# A nanobody and a Hydrotalea adhesin domain

The starting design is a 117-residue nanobody that sits against a patch of loop, helix and strand on its target, mainly through CDR2, with help from CDR1, CDR3 and the framework. The target is an auto-transporter adhesin head GIN domain-containing protein from an unclassified Hydrotalea.

Target sequence: MSDLFIHTKAGVDIEEAKNMQLNNFHLNVQETKPVVYILNSSAIYFNKFEFNKNTQLLLEVQGGRTKNIVLKNTSLQNSIQVLKTGFGANKNVVQLN

Starting nanobody: QVQLVESGGGLVQAGGSLRLSCAASGITVREYNMAWYRQDPGKQRALVARIYDVGVTAYDDSVKGRFTISRDNAKNTVHLQMNSLKPEDTAVYYCNAFDVDTETLYWGQGTQVTVSS

The predicted pose of the binder on its target:
Amino acid sequence: MSDLFIHTKAGVDIEEAKNMQLNNFHLNVQETKPVVYILNSSAIYFNKFEFNKNTQLLLEVQGGRTKNIVLKNTSLQNSIQVLKTGFGANKNVVQLN
Amino acid sequence: QVQLVESGGGLVQAGGSLRLSCAASGITVREYNMAWYRQDPGKQRALVARIYDVGVTAYDDSVKGRFTISRDNAKNTVHLQMNSLKPEDTAVYYCNAFDVDTETLYWGQGTQVTVSS
């Protein structure tokens, strides 16, 4: 999936997904805590992710089955917090830049 | 009680370098999102560089390649290495700590950086 532009009120929920690649993914959402929520998903790759200025939390990652979450080539300066984990997910399941 | 004390500011000629330091007490810099902000007269503070609790860094586009944020967890300090300085880098620079659990911001008193032609 490449060059996707999304403008919504709420962020993106990725639940029970596998082998998802998001290239040049652009989100403009009103609710930025989090911009992306990931639950029990594996092999989710972001490349060149663009998101709101003044983002509060970029990624919230949950669930013990979550693994191989990768974010590359992404300018993080728009976010105060980049990653929060819980419900069985360890921070090491996420690779950042 | 949280205290952030900046040092290393001063007057430098364009093209020169400065190293800013932020000594922290009451917090552990490893566990916080640590940042440097700048403030121009009459403007809001703007992010210059951040190092997140997870270890990744982020920079304002105007300083990428010239400035480097780092932390020394053993000395509980954060640094901003400022190279290839330009007159437009002149500002008061503030150390900032963000508590990822309580979402509380803490600020230092600031240090003046002045870059002359």

All structures and binding effects here come from computation rather than measurement. Numbering runs sequentially along each chain, not by an antibody scheme.

The site centres on target residues Leu76 to Val82, which offer both nonpolar side chains and exposed backbone. Target Lys33 and Lys91 add salt bridges to binder Glu103 and Asp53, respectively. Each mutant is made from and compared with the working design, meaning the best one so far.

## CDR2 and the target's backbone

Is R50Y predicted to be deleterious to binding? Yes, severely. Binder Arg50, in CDR2, hydrogen-bonds to the backbone of target Ser79, whereas the tyrosine mutant cannot be placed reliably on the target. In these surroundings, a rigid ring may fit less easily than a flexible arginine. The starting design stays.

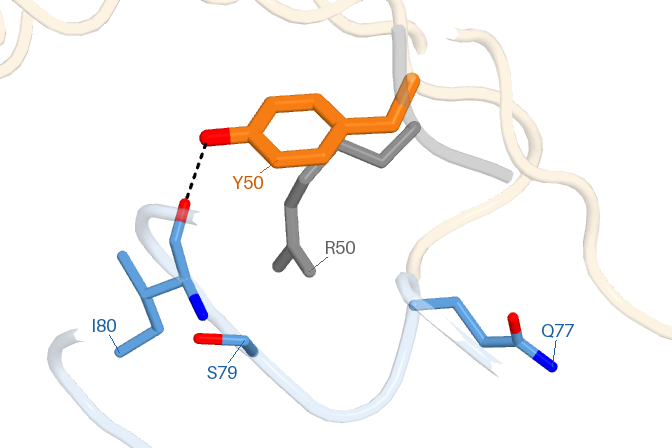
R50Y is shown near target Gln77, Ser79 and Ile80, with the old side chain gray, the new one orange and target residues blue. The close-ups each come from a single predicted structure, whose polar contacts are dashed; the discussion ignores those that don't recur across predictions.

Which better describes the R50Y and E103Q double mutant, a stronger binder than the working design or a weaker one? A far weaker one, by prediction. Besides replacing Arg50, it removes the CDR3 charge that pairs with target Lys33, and no dependable complex emerges. Since R50Y alone does much the same, the effect of E103Q is unknown.

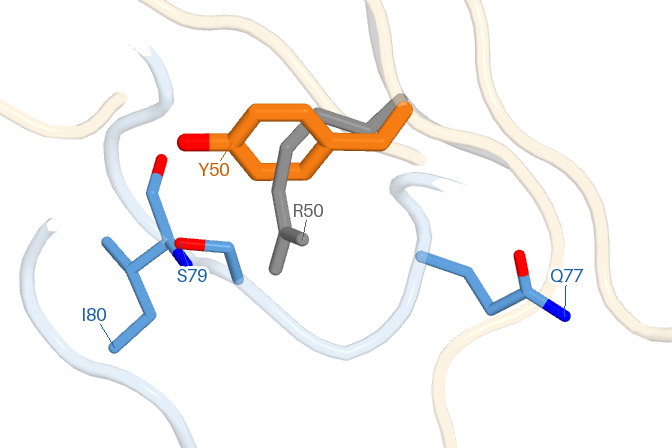
R50Y is shown by target Gln77, Ser79 and Ile80, with the mutant laid onto the earlier design's pose.

After Y52H, does the nanobody bind more or less avidly? Much less avidly, the prediction suggests. Binder Tyr52 hydrogen-bonds to the backbone of target Leu76 and Ser79 and lies against Leu76, Ile80, Gln81 and Val82. With histidine, the binding position is uncertain. The smaller, more polar ring probably cannot both reach that backbone and cover the nonpolar surface, so Tyr52 stays.

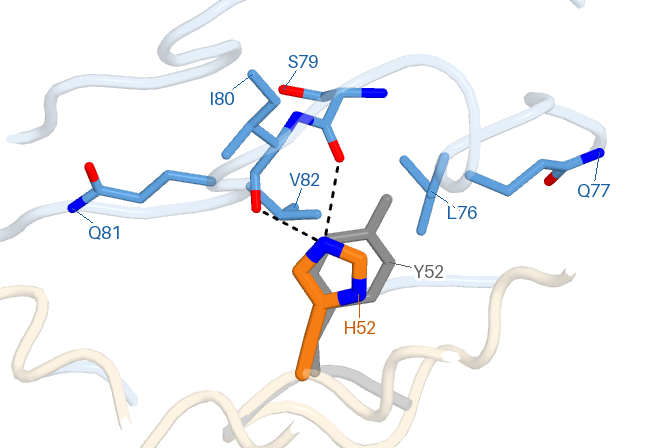
Y52H is shown among target Leu76, Gln77 and Ser79 to Val82.

## Around target Ile80 and Leu76

N33T with L105E: keep or toss, binding-wise? Either, as predicted binding is about the same. In CDR1, Asn33 hydrogen-bonds to the backbone of target Ile80, while Thr33 bonds to target Gln81 instead. In CDR3, Leu105 has no consistent contact and Glu105 only grazes Ile80. Trading one hydrogen bond for another may be an even exchange. The pair is not carried forward.

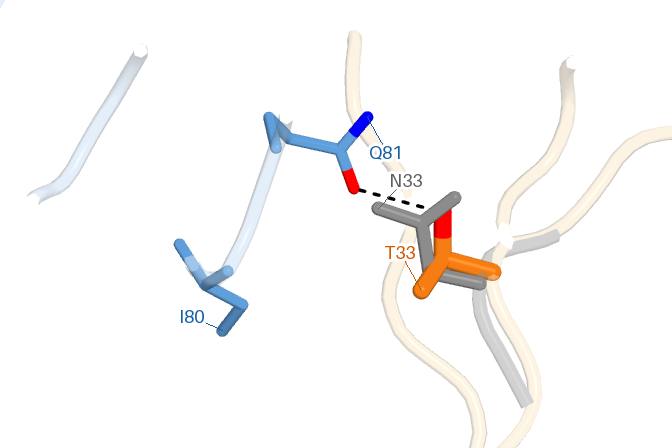
N33T is shown beside target Ile80 and Gln81.

Judge the V56L mutant: does predicted binding drop? Yes, steeply. Binder Val56, in CDR2, rests against target Leu76 and Leu96, but the leucine mutant finds no convincing fit and is dropped. Leucine is also nonpolar, so its greater length or different branching is the likelier trouble.

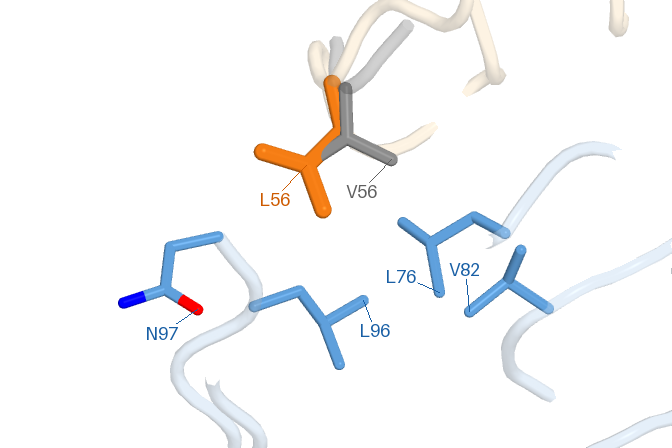
V56L is shown with target Leu76, Val82, Leu96 and Asn97.

Do Y32A and N33T together weaken or strengthen binding? They strengthen it in the model, and this becomes the working design. Binder position 32 makes no lasting target contact as either tyrosine or alanine. Thr33 keeps the hydrogen bond to the backbone of target Ile80 and also packs against that residue, as suits a side chain bearing both a hydroxyl and a methyl group. Binder Arg50 gains a bond to the backbone of target Gln77, while binder Phe98 loses touch with target Gln81. Neither change can take sole credit, particularly as N33T brings no gain alongside L105E.

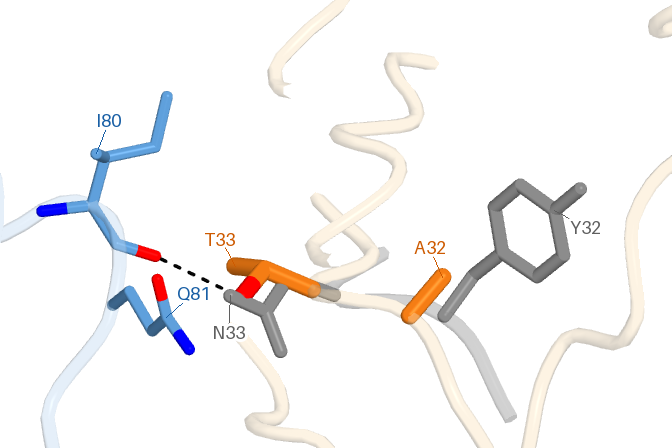
N33T and Y32A are shown near target Ile80 and Gln81.

Is T33A with Y52T deleterious to binding? Yes, strongly so by prediction. Binder Ala33 still touches target Ile80 but loses the hydrogen bond, and of Tyr52's broad contacts, Thr52 retains only target Val82. The nanobody shifts: its Asp53 leaves target Lys91 for Gln81 and Val82, its Leu47 leaves target Gln77, and its Arg50 loses the bond to target Ser79. Trimming both side chains seems to remove anchors that hold it in place, and the mutant is set aside.

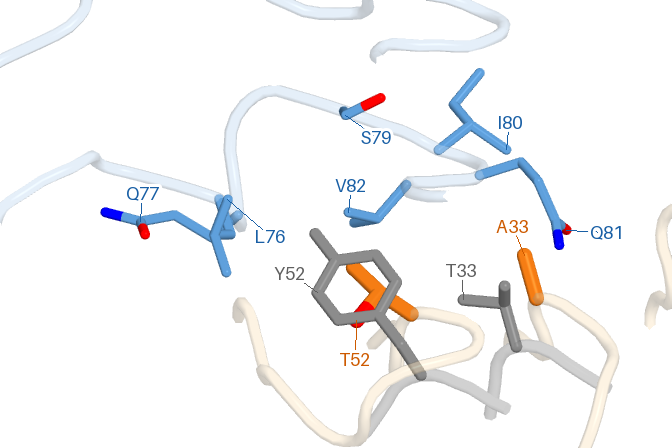
Y52T and T33A are shown with target Leu76, Gln77 and Ser79 to Val82.

Is the F98Y mutant better described as a stronger binder than the working design, or a weaker one? A stronger one, as computed, and it becomes the working design. Either ring at this CDR3 position lies against target Ile80, and elsewhere binder Leu47 loses contact with target Gln77. The added hydroxyl shows no hydrogen bond to the target, so the contacts leave the gain unexplained.

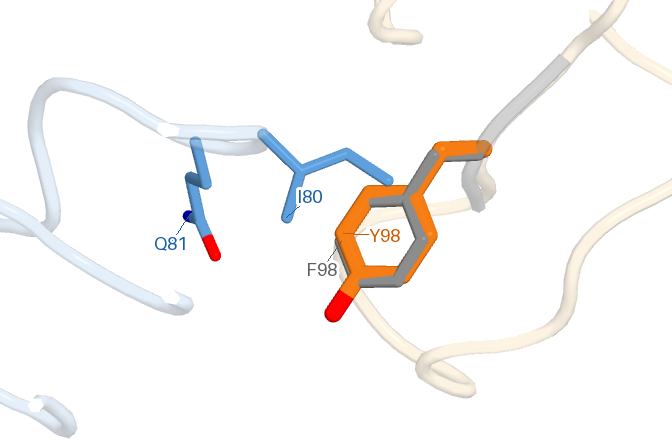
F98Y is shown next to target Ile80 and Gln81.

## CDR2 along target Leu76 and Gln77

After V56P, is binding more or less avid? Less avid, going by the model, so Val56 stays. Proline meets target Leu76 and Leu96 as valine does. Binder Leu47 regains target Gln77, but binder Thr33 no longer packs against target Ile80. Proline's constraint on the backbone may subtly alter how the nanobody sits.

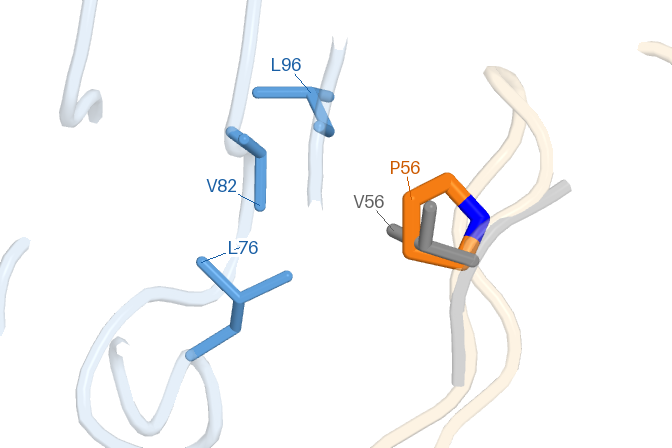
V56P is shown with target Leu76, Val82 and Leu96.

R50Y on the present working design: keep or toss? Keep, because predicted binding improves, making this the working design. Here Arg50 hydrogen-bonds to the backbone of target Gln77 and Ser79 and touches Ile80. Tyr50 gives up those bonds and lies against Gln77 and Ile80, while binder Val56 loses target Leu76.

The same change is very damaging in the starting design, which differs only in lacking Y32A, N33T and F98Y. One or more of these presumably lets the ring settle against the target. A change's value can depend on the rest of the binder.

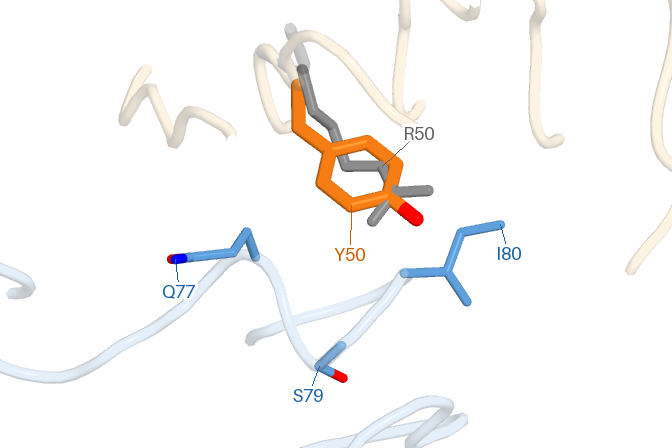
R50Y is shown alongside target Gln77, Ser79 and Ile80.

## The side chains facing target Ile80

Consider the T33L mutant: does binding drop? Yes, it is predicted to fall sharply, and Thr33 stays. Threonine both touches target Ile80 and hydrogen-bonds to its backbone, whereas the leucine mutant has no well-defined placement. Leucine's side chain cannot make that bond and is probably too bulky here.

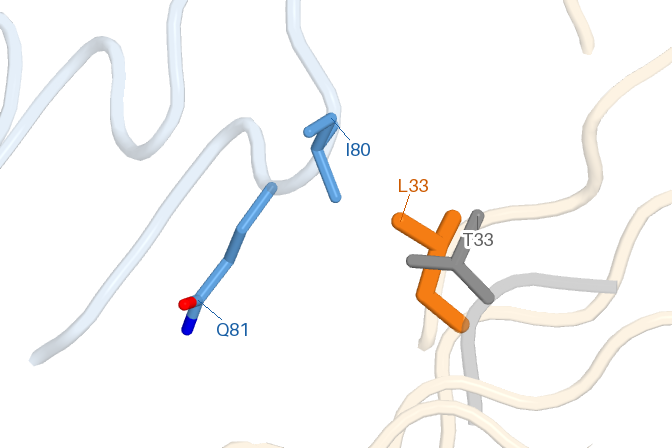
T33L is shown beside target Ile80 and Gln81.

Does L105Q weaken or strengthen binding? Neither; modelled binding is roughly steady. Binder Leu105 only brushes target Ile80, while Gln105 packs against it and binder Tyr50 gains contact with target Ser79. More contact need not mean a better design, and the change is not adopted.

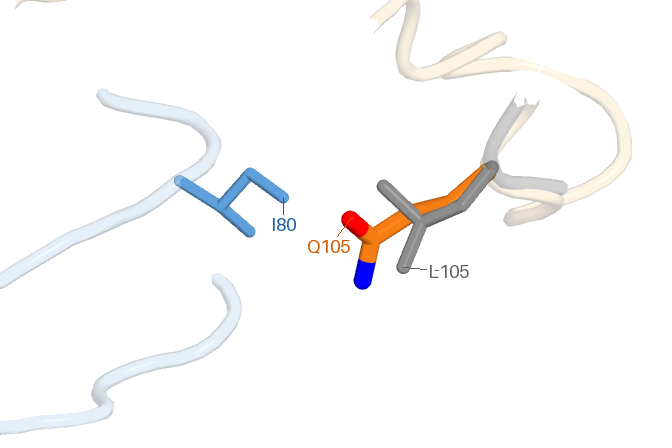
L105Q is shown near target Ile80.

Is Y98R expected to be deleterious to binding? Yes, heavily, so Tyr98 stays. Arginine still reaches target Ile80 and even adds a hydrogen bond to target Gln81, but binder Thr33 loses its packing against Ile80. A flexible, charged chain is probably a poorer partner for isoleucine than an aromatic ring is.

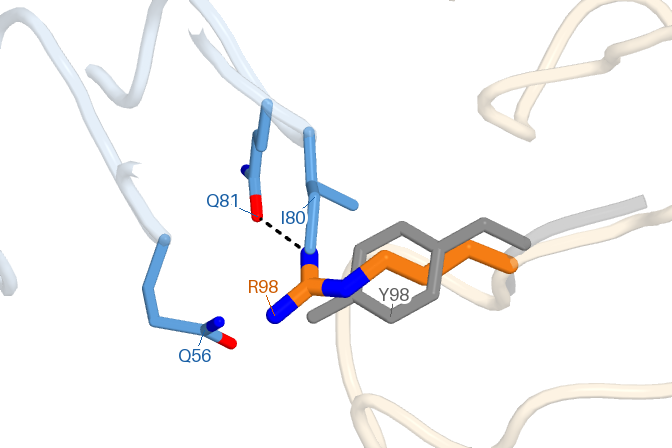
Y98R is shown with target Gln56, Ile80 and Gln81.

Which describes Y52H with Y98Q, a stronger binder or a weaker one? A much weaker one in the prediction, and it is discarded. Both binder tyrosines lie against target Ile80, with Tyr52 also bonding to the target's backbone, and without them no trustworthy arrangement appears. Y52H is harmful alone in the starting design, so the share due to Y98Q is unclear.

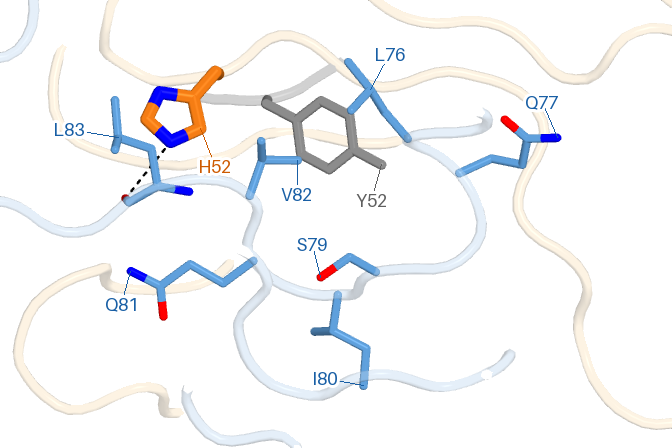
Y52H is shown among target Leu76, Gln77 and Ser79 to Leu83.

After T33K and Y59Q, does the nanobody bind more or less avidly? Far less avidly, the model suggests, and neither change is kept. Binder Thr33 holds target Ile80 and Tyr59, in CDR2, hydrogen-bonds to target Gln77, but the mutant cannot be positioned with confidence. Tyr59 bonds through its backbone, which glutamine could also do. The long, charged lysine is thus the likelier culprit, though it is not tested alone.

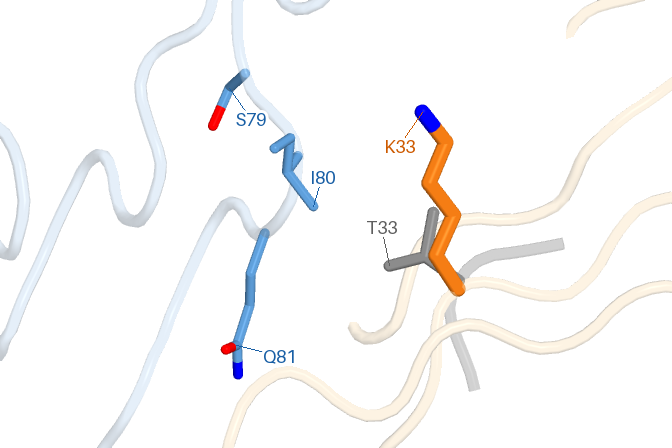
T33K is shown by target Ser79, Ile80 and Gln81.

T33S with E103A: keep or toss? Toss; computed binding worsens greatly. Binder Ser33 keeps the bond to the backbone of target Ile80 but, lacking the methyl group, loses the packing. Binder Ala103 forfeits the salt bridge and only skims target Lys33 and Gln56. Nearby contacts rearrange: binder Tyr50 gains a backbone bond at target Ile80, for example, while binder Tyr52 loses its hold on target Ser79 and Ile80. Either change, or both, could be responsible.

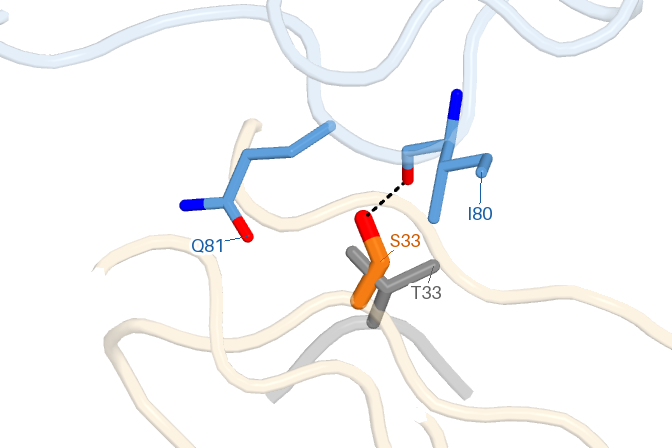
T33S is shown next to target Ile80 and Gln81.

## Across the CDR2 and CDR3 face

Judge the A58L mutant: does modelled binding drop? Yes, a long way, so Ala58 stays. This CDR2 alanine tucks against target Leu76 and Gln77, and leucine leaves the nanobody without a credible placement. There is probably room for little more than a methyl group.

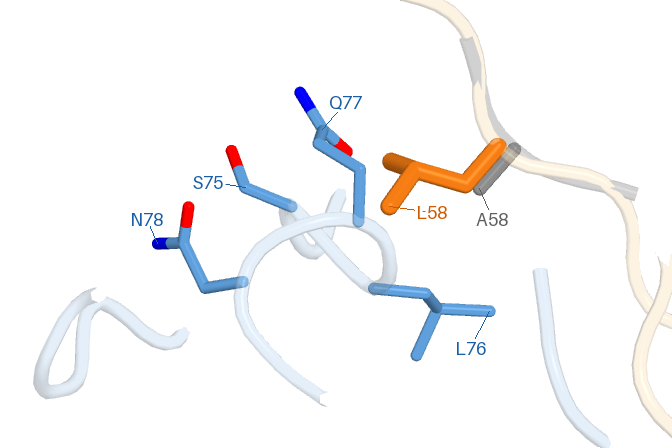
A58L is shown near target Ser75 to Asn78, with the mutant laid onto the earlier design's pose.

Does Y98K weaken or strengthen binding? It greatly weakens predicted binding and is not kept. Binder Tyr98 rests on target Ile80, while the lysine mutant yields no reliable complex. As with arginine, a positively charged chain appears to be a poor substitute for the ring.

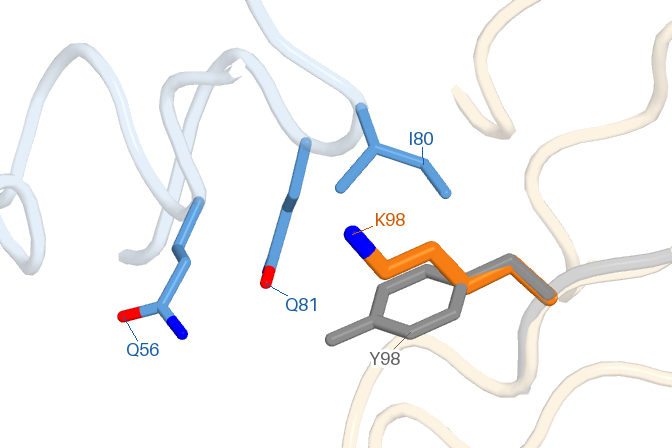
Y98K is shown with target Gln56, Ile80 and Gln81, the mutant overlaid on the earlier design's pose.

Is Y50H with D53T deleterious to binding? Yes, by prediction, and the working design stands. Binder Tyr50 lies against target Gln77 and Ile80, whereas His50 makes only glancing contact with them and with Ser79. Binder Thr53 loses the salt bridge to target Lys91 and finds no stable partner. Both losses plausibly matter, but their effects cannot be separated.

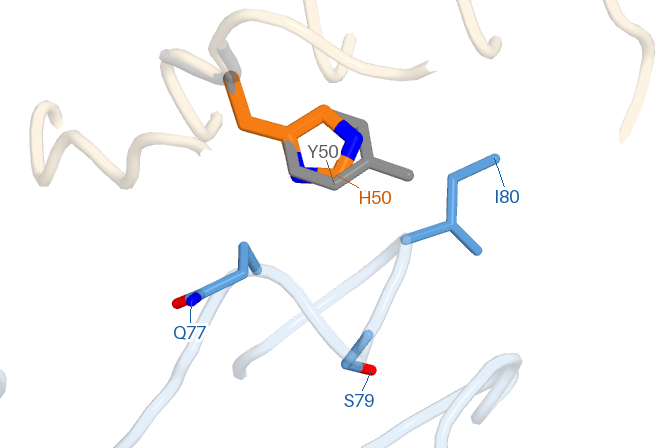
Y50H is shown beside target Gln77, Ser79 and Ile80.

## The whole interface

The best design carries Y32A, N33T, R50Y and F98Y. It is predicted to bind far better than the starting design, and its interface is modelled with confidence.

Its sequence: QVQLVESGGGLVQAGGSLRLSCAASGITVREATMAWYRQDPGKQRALVAYIYDVGVTAYDDSVKGRFTISRDNAKNTVHLQMNSLKPEDTAVYYCNAYDVDTETLYWGQGTQVTVSS

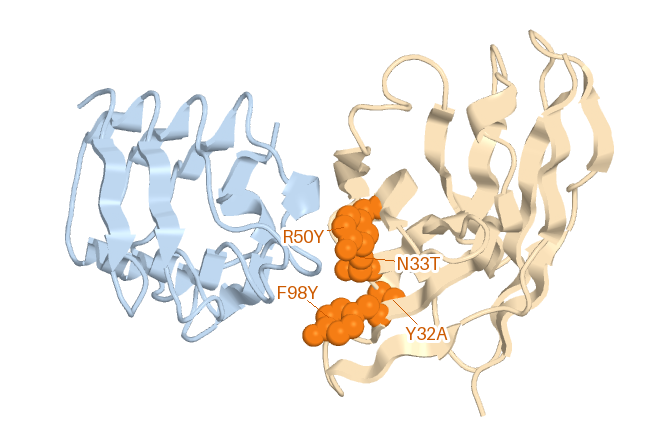
The whole final complex is shown with the target pale blue, the binder pale orange and the side chains that differ from the start as orange spheres.

What does this target want from a binder? The predictions favor surrounding target Ile80 while hydrogen-bonding to the nearby backbone. Binder Tyr52 and the small Thr33 each do both. Tyrosines at binder positions 98 and 50 complete the packing, though Tyr50 is favored only in the design already carrying Ala32, Thr33 and Tyr98.

Around that centre, the favored design keeps compact nonpolar side chains: Ala58 against target Leu76 and Gln77, and Val56 against target Leu96. It also retains Asp53 and Glu103 opposite target Lys91 and Lys33, although neither salt bridge is tested alone. Binder position 105 appears tolerant.

The predictions argue against leucine at binder positions 33, 56 and 58, proline at 56, smaller replacements for Tyr52, and lysine or arginine at 98.